Client: The target is a DNA alkylation repair enzyme from Streptococcus, possibly one domain of it: MSLADLLEELEAAKDLEKAGPMEAYMRNQFPFLGIVAPERNALYKKYFPSAKKAKVIDWAFVETCWEKEPREYQYVAANYLKAMQSYLTESDLPNLSVWS

The starting nanobody is: QVQLVESGGGLVQPGGSLRLSCAASGFTVGDYDMAWFRQAPGKEREGVSWLYAFVDLTTYVDSVKDRFTISRHNANNTVYLQMNMLKPEDTAIYYCAAKEFPGGPRREKRSNYWGQGTQVTVSS

Predicted structure:
């Protein structure tokens, strides 16, 4: 069960009828795929257990999610990091935030 | 309209404690990277402690490690800095800072927000 498959399943589940109202609610600040939290939670339950077995954060996956404009990808990245947070180390700090 | 308001500064003797508060409005503190910075007279502003969005990871500059603790309380949208075993070299204006969600498209466009600061003076 790969994280790349998660993203493919997420994209395939997009729902333009739900996306419009979600975008309007956020004052059109973000495009949406139209995938509500229960649907996303089902994907986390399906894919994250295998990812946790690696015991190492896949930063390439996180960056991929961050580069996509639809808001749901940002939620996926956030929930992945929350699920994996026990594996964060001090060396991961440059990946999390840059202060200027 | 993001706002950060620091409070809790004051005069304290060496070895004493203070708890700084940073009340946030216009965003949810759990969704932003939060930090404390300080600036002593005649010196450049330096980072003190960091709290990362969506996780409970915290980091500290070495000079305050084991004496300072950053925390967040989502119910009142507030970040705290507990400062114990204070030393004269901790004397500074302390600033709360927030950075918009650490990831996402166009990360270079993310804004940093700063409070106006609260004075901490450690003197016998």
């Amino acid at each position: 069960m790969s994280l790349a498959d998660l993203l493919e399943e997420l994209e395939a589940a997009k729902d333009l009828e739900k996306a419009g109202p979600m975008e309007a609610y956020m004052r059109n600040q973000f495009p949406f795929l139209g995938i509500v939290a229960p649907e996303r939670n089902a994907l986390y339950k399906k894919y994250f257990p295998s990812a946790k077995k690696a015991k190492v954060i896949d930063w390439a996956f996180v960056e991929t999610c961050w580069e996509k404009e639809p808001r749901e990808y940002q939620y996926v990245a956030a929930n992945y990091l929350k699920a994996m947070q026990s594996y964060l180390t001090e060396s991961d700090l440059p990946n999390l935030s840059v202060w200027s | 309209q993001v706002q950060l308001v620091e409070s809790g500064g004051g005069l304290v003797q060496p070895g004493g404690s203070l708890r700084l508060s940073c009340a946030a409005s216009g965003f949810t503190v759990g969704d932003y990277d939060m930090a404390w910075f300080r600036q002593a007279p005649g010196k450049e502003r330096e980072g003190v402690s960091w709290l990362y969005a969506f996780v409970d990871l915290t980091t500290y500059v070495d000079s305050v490690k084991d004496r300072f603790t950053i925390s967040r309380h989502n119910a009142n949208n507030t970040v705290y800095l507990q400062m114990n075993m204070l030393k004269p070299e901790d004397t500074a204006i302390y600033y709360c800072a927030a950075k918009e969600f650490p990831g996402g498209p166009r990360r270079e466009k993310r804004s940093n927000y700063w409070g106006q600061g609260t004075q901490v003076t450690v003197s016998s």

Consultant: Every structure and every effect on binding here is a computational call, not a measurement.

Client: Numbering each chain sequentially, F101 in the binder's CDR3 rests against target Q74. With F101Q, would the binder be predicted to hold on more firmly?

Consultant: No, about as firmly as before. Q101 finds no steady partner. Binder R107 gains a salt bridge to target E67, and binder N112 trades its hydrogen bond to target S100 for packing on W99, which may offset the lost ring.

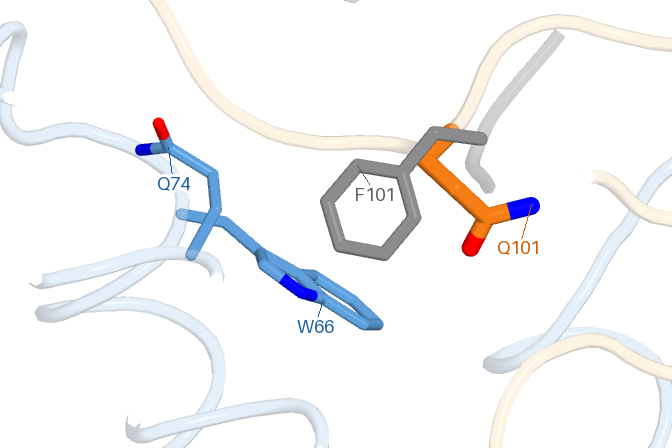
F101Q beside target W66 and Q74, with the old side chain gray, the new one orange and target residues blue. Throughout, dashed lines are the polar contacts of just the one model drawn; the text goes by what most predictions agree on, which may be fewer bonds.

Client: Binder Y52, in CDR2, lies against target L93 and L96, and R107, in CDR3, pairs with target E63. Would the Y52V, R107K design bind more weakly or more strongly?

Consultant: Probably neither; they are predicted to be roughly equal. The shorter valine keeps only L96, and the lysine has no lasting contact, so that salt bridge seems dispensable here.

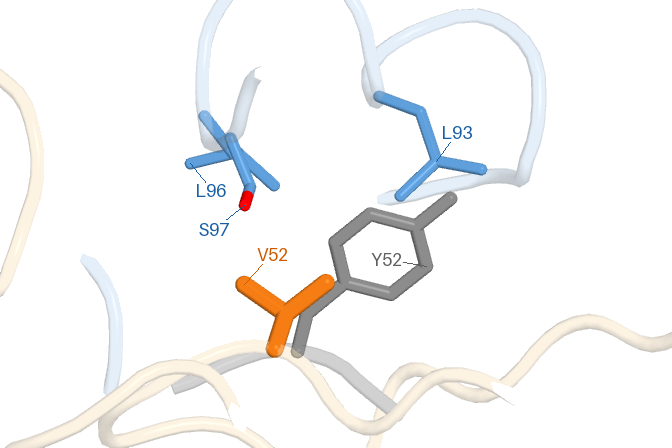
Y52V with target L93, L96 and S97.

Client: Binder K99, in CDR3, packs against target V98 and W99 and hydrogen-bonds to the V98 backbone. How does K99L compare with the running best?

Consultant: Its predicted affinity matches closely. Leucine's side chain cannot donate that bond, but the complex is too uncertain to say what happens instead.

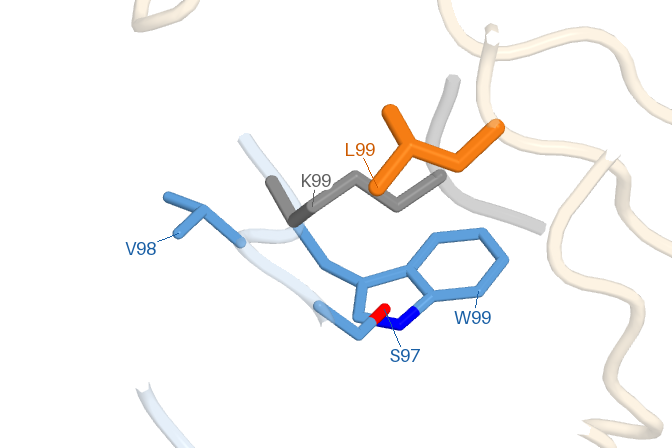
K99L with target S97, V98 and W99.

Client: In CDR3, A97 sits against target W99, while P102 only grazes target L96. Would A97K with P102A tighten the modelled grip?

Consultant: No, it stays about the same. Neither new residue makes steady contact, and binder F37 loses its packing on W99. A long, charged lysine may disturb the tryptophan's seat, though the outcome shows no penalty.

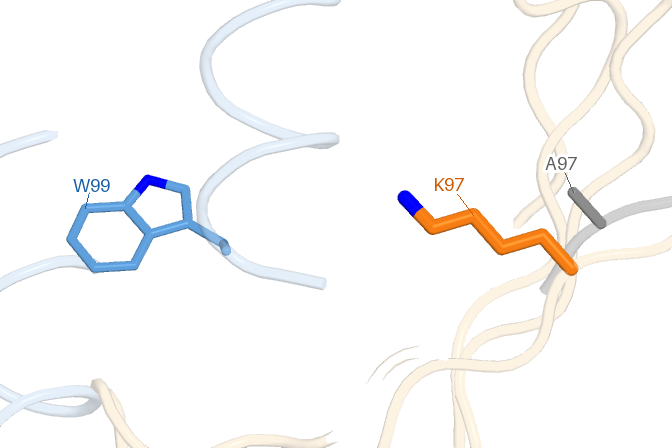
A97K near target W99.

Client: G103, in CDR3, just brushes target W66. Is the G103P design weaker or stronger?

Consultant: Roughly equal, by prediction. The proline packs on W66, and binder E100 gains a salt bridge to target R71, while binder F101 moves from target Q74 to A78. The loop appears to exchange contacts without net profit.

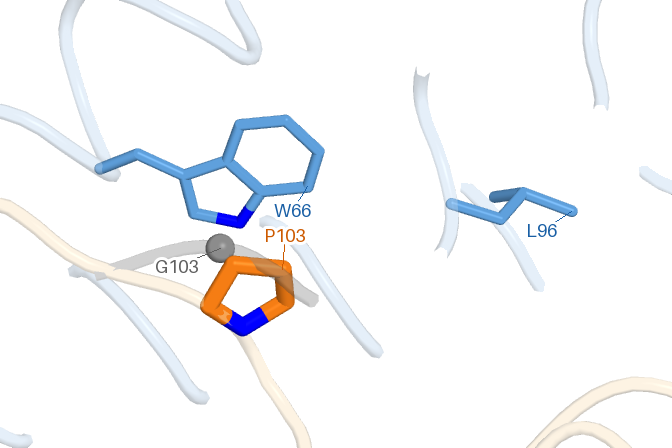
G103P with target W66 and L96.

Client: Back to binder K99, with its hold on target V98 and W99. How does K99N compare?

Consultant: It is expected to match the running best. Asparagine keeps the bond to the V98 backbone and the packing on W99, giving up only the packing on V98. With leucine also tolerated, the positive charge looks unnecessary at this stage.

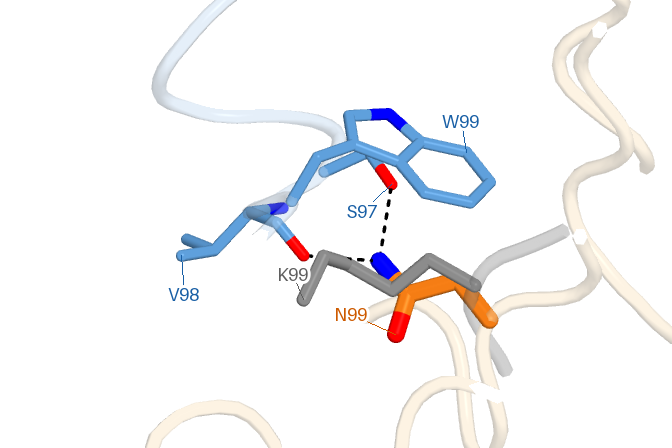
K99N with target S97, V98 and W99.

Client: In CDR3, G104 skims target W66 and Q74, and P105 leans on target K68 and E69. Would G104N with P105L hold more firmly?

Consultant: No, about as firmly, in the prediction. Replacing glycine and proline could reshape the loop, but no reliable placement emerges to show it.

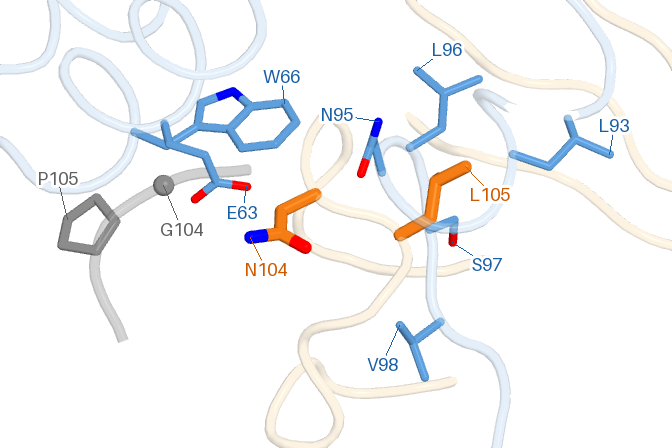
G104N and P105L laid onto the earlier design's pose, with target residues including E63, W66 and L96.

Client: Binder F54, in CDR2, covers A78 on a target helix, and A97 meets target W99. Is F54I with A97P weaker or stronger?

Consultant: Probably neither, as computed. Isoleucine still covers A78 and proline still meets W99, so other nonpolar side chains seem able to do these jobs.

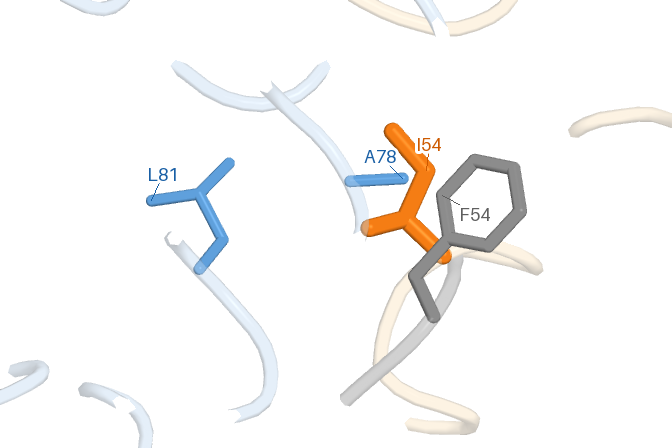
F54I with target A78 and L81.

Client: L57, in CDR2, lightly touches target L88, L93 and L96, and R106, in CDR3, forms a salt bridge with target E69. Where does L57F with R106T stand?

Consultant: Level with the running best in predicted affinity. The ring packs on target T89, E90 and L93, and binder P102 gains packing and a backbone hydrogen bond with target W66. Threonine loses the salt bridge, so gains and losses may cancel.

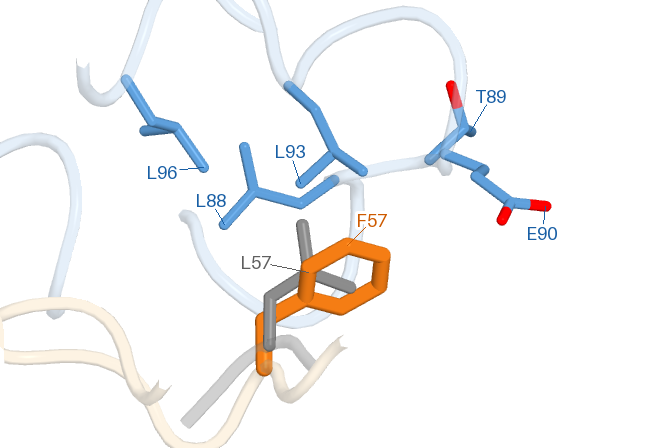
L57F with target L88, T89, E90, L93 and L96.

Client: Take binder L57 again, near those leucines, and R107, paired with target E63. Would L57W with R107N hold more firmly?

Consultant: No, the predicted hold is much the same. The binder cannot be placed with confidence, so whether the larger ring fits remains open.

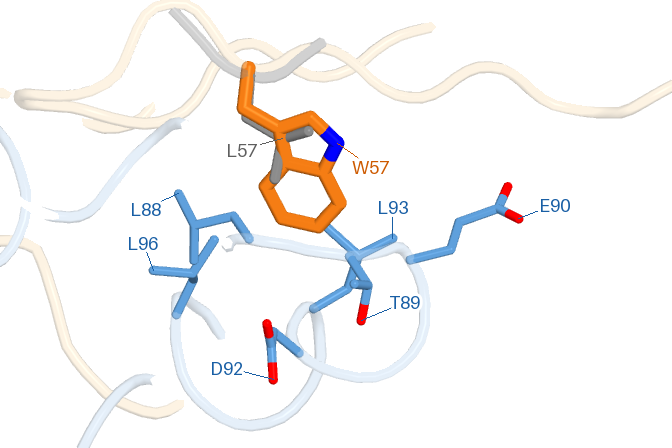
L57W laid onto the earlier design's pose, with target residues including L88, E90 and L93.

Client: In CDR3, A98 hardly reaches target W99, and G103 hardly reaches target W66. Is A98Y with G103I weaker or stronger?

Consultant: Roughly equal, most likely. Both swaps add bulk near a tryptophan, but the modelled arrangement is too doubtful to show any new packing.

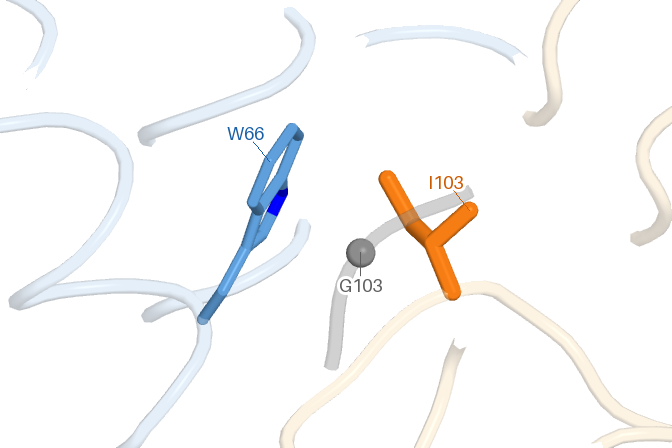
G103I near target W66.

Client: Binder P102 grazes target L96, and R107 has its bridge to target E63. How does P102T with R107P compare?

Consultant: It is predicted to match the running best, although the binder shifts. T102 packs on target R71, Q74 and Y75, while P107 has no steady partner. Binder P105 leaves target K68 and E69 for W66. Such varied contacts with similar outcomes suggest that CDR3 has no strongly preferred position yet.

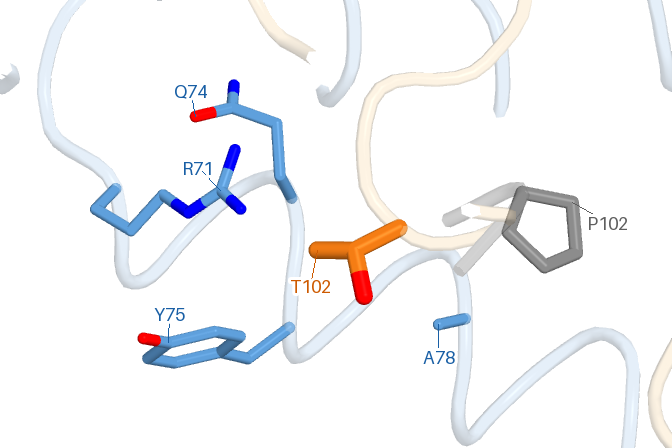
P102T with target R71, Q74, Y75 and A78, the old binder laid onto the new pose.

Client: V55, in CDR2, packs against target L81 and K82, and N112, in CDR3, hydrogen-bonds to target S100. Would V55S with N112I hold more firmly?

Consultant: Yes, far more firmly by prediction, and this becomes the running best. I112 packs on target W99, S55 settles against target A78, and binder L57 now reaches target K82. Isoleucine plausibly gives the tryptophan a greasier surround, while the smaller serine may let CDR2 sit closer to the helix. Since the swaps come together, neither can claim the credit alone.

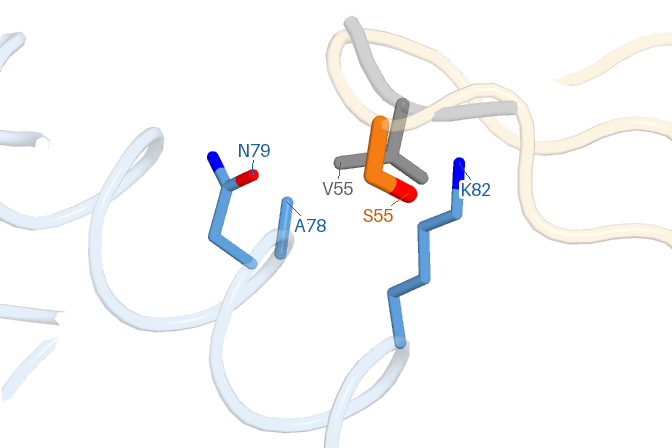
V55S with target A78, N79 and K82, the old binder laid onto the new pose.

Client: With those swaps kept, binder G103 brushes target W66 and Q74. Is G103R weaker or stronger?

Consultant: Weaker, the prediction says. Arginine scarcely touches W66, and binder P105 loses target E69, although binder D56 gains a backbone hydrogen bond with target K82. Proline and isoleucine are tolerated here in the starting design, so perhaps the loop has less freedom to accommodate a side chain in the improved one.

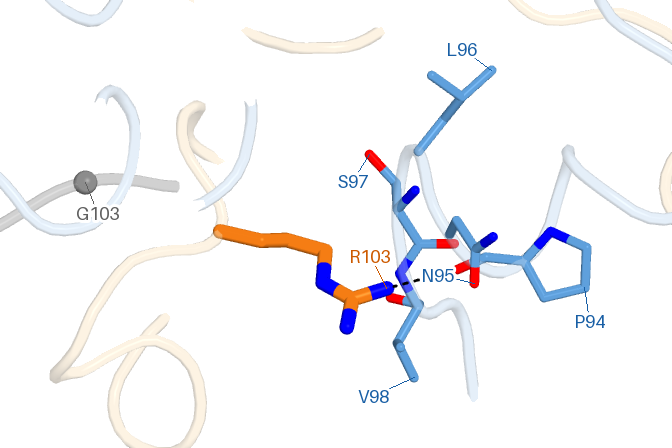
G103R with the target stretch from P94 to V98, the old binder laid onto the new pose.

Client: In CDR2, Y52 now rests on target L96, and D56 is only just in reach of target K82. How does Y52F with D56S compare?

Consultant: It falls far short of the running best in predicted affinity. Both positions keep their contacts, and binder D33, in CDR1, loses its hydrogen bond to target S97, which hardly explains so large a drop. The missing hydroxyl or the missing negative charge near K82 could matter, though an earlier design tolerates valine at 52.

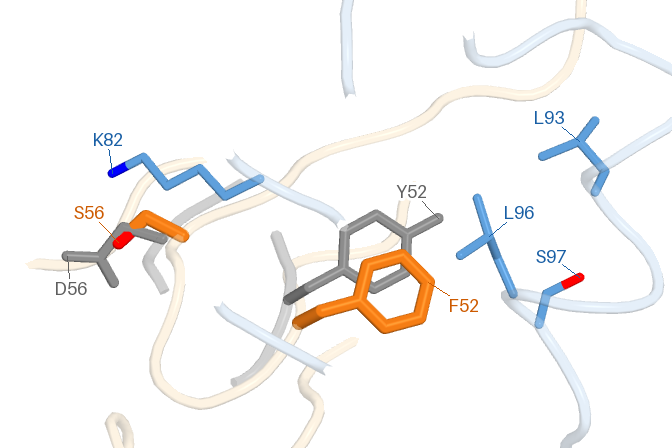
Y52F and D56S with target K82, L93, L96 and S97.

Client: A53, in CDR2, makes only glancing contact with target A78. Would A53P hold more firmly?

Consultant: Yes, it is predicted to, and it becomes the running best. Proline is just as marginal a contact, while binder K99 gains a hydrogen bond to target S97. Proline restricts the backbone, so it may steady CDR2 in a shape that suits the helix.

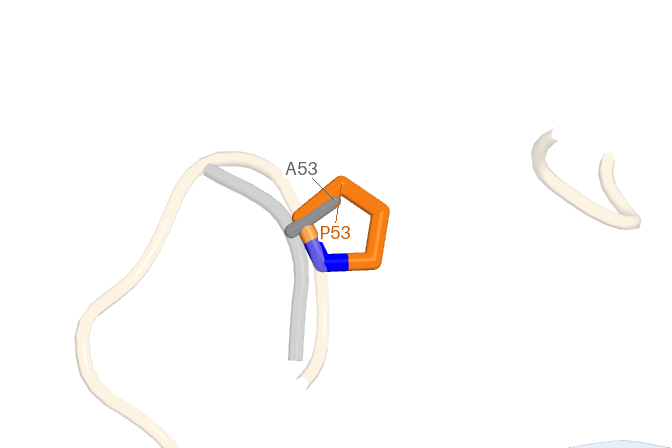
A53P, with no target residue close enough to be drawn.

Client: Neither P102 nor R110, both in CDR3, has a steady target contact now. Is P102V with R110T weaker or stronger?

Consultant: Stronger, most likely, so both swaps join the running best. V102 packs on target F30, and binder F101 gains a backbone hydrogen bond with target R71, although binder D33 and K99 lose their bonds to target S97. Valine may supply nonpolar packing and free the backbone. T110 stays out of contact, but could contribute indirectly.

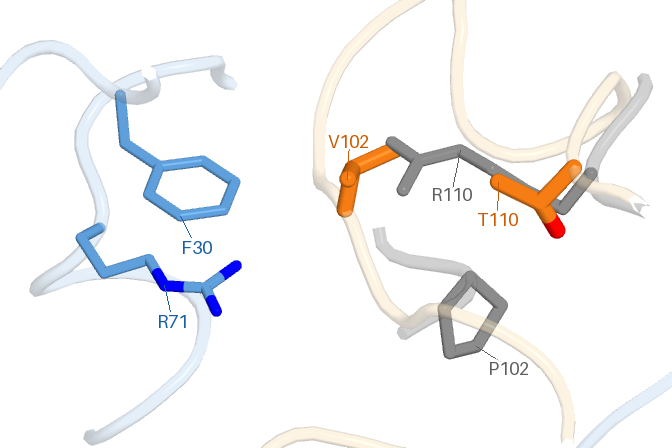
P102V and R110T with target F30 and R71, the old binder laid onto the new pose.

Client: Binder G103 now skims target W66, K68, E69 and Q74. How does G103S compare?

Consultant: It falls short in predicted affinity. Serine packs on Q74 and binder D33 regains target S97, but the newly won contacts with target F30 and R71 vanish, as does binder S55's packing on target K82. As with arginine, the improved loop seems to need glycine's flexibility or small size.

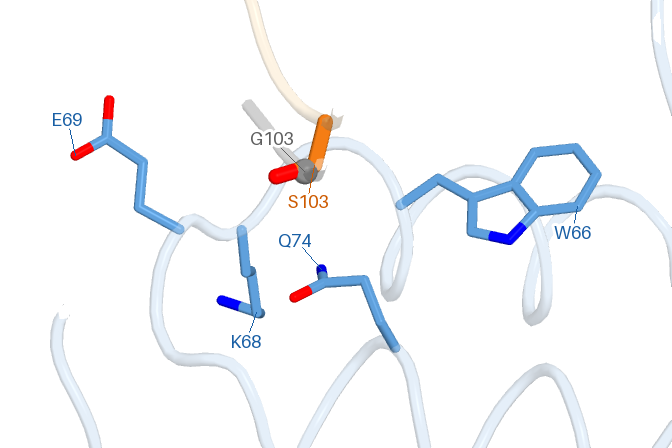
G103S with target W66, K68, E69 and Q74.

Client: In CDR2, L57 now nestles among target L81, K82, Q85 and L88, and T59 rests on target L93. Would L57K with T59V hold more firmly?

Consultant: No, far less firmly by prediction, and no dependable placement remains. Lysine would bring a positive charge among leucines and beside K82, a plausible cause, but the loss of threonine's hydroxyl cannot be ruled out.

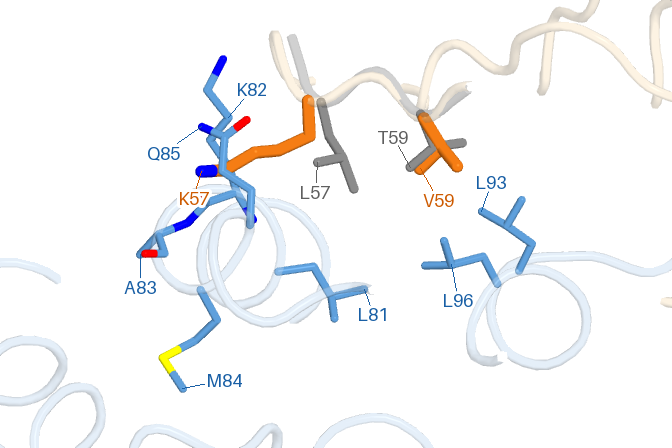
L57K and T59V laid onto the earlier design's pose, with target residues including L81, K82, Q85 and L93.

Client: Which design is best overall?

Consultant: The one carrying A53P, V55S, P102V, R110T and N112I. It is predicted to bind far better than the start, with a confidently modelled interface: QVQLVESGGGLVQPGGSLRLSCAASGFTVGDYDMAWFRQAPGKEREGVSWLYPFSDLTTYVDSVKDRFTISRHNANNTVYLQMNMLKPEDTAIYYCAAKEFVGGPRREKTSIYWGQGTQVTVSS

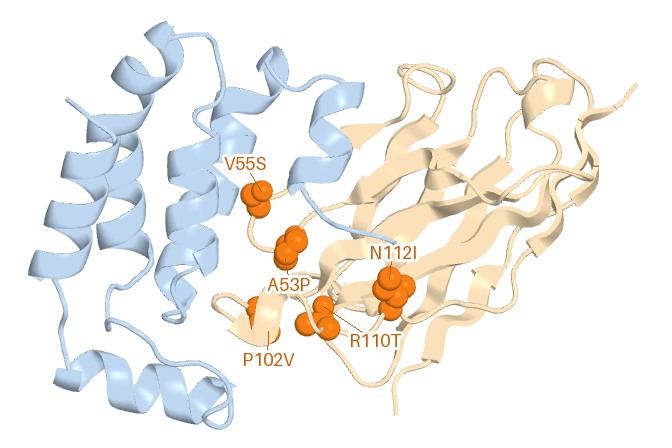
The final complex, with the target pale blue, the binder pale orange and the side chains that differ from the start as orange spheres.

Client: What does this target want from a binder?

Consultant: The predictions favor enclosing target W99, which binder D33, A35, F37, W50, A97, K99 and I112 surround. The largest gain pairs a hydrophobic residue at 112 with a small one at 55.

Along the target's helices, they favor mostly nonpolar packing from CDR2: F54 against R71, Q74, Y75 and A78, S55 against A78 and K82, L57 between L81 and L88, W50 and T59 on L93, and Y52 on L96. Proline at 53 appears to support that loop.

In CDR3, they favor F101 against target W66 and Q74, a nonpolar V102 against target F30, and glycine at 103, with backbone hydrogen bonds from F101 to target R71 and from G104 to target W66 and K68. The starting salt bridges seem expendable.

Once that interface is in place, the predictions argue against arginine or even serine at binder position 103, against Y52F together with D56S, and against L57K together with T59V.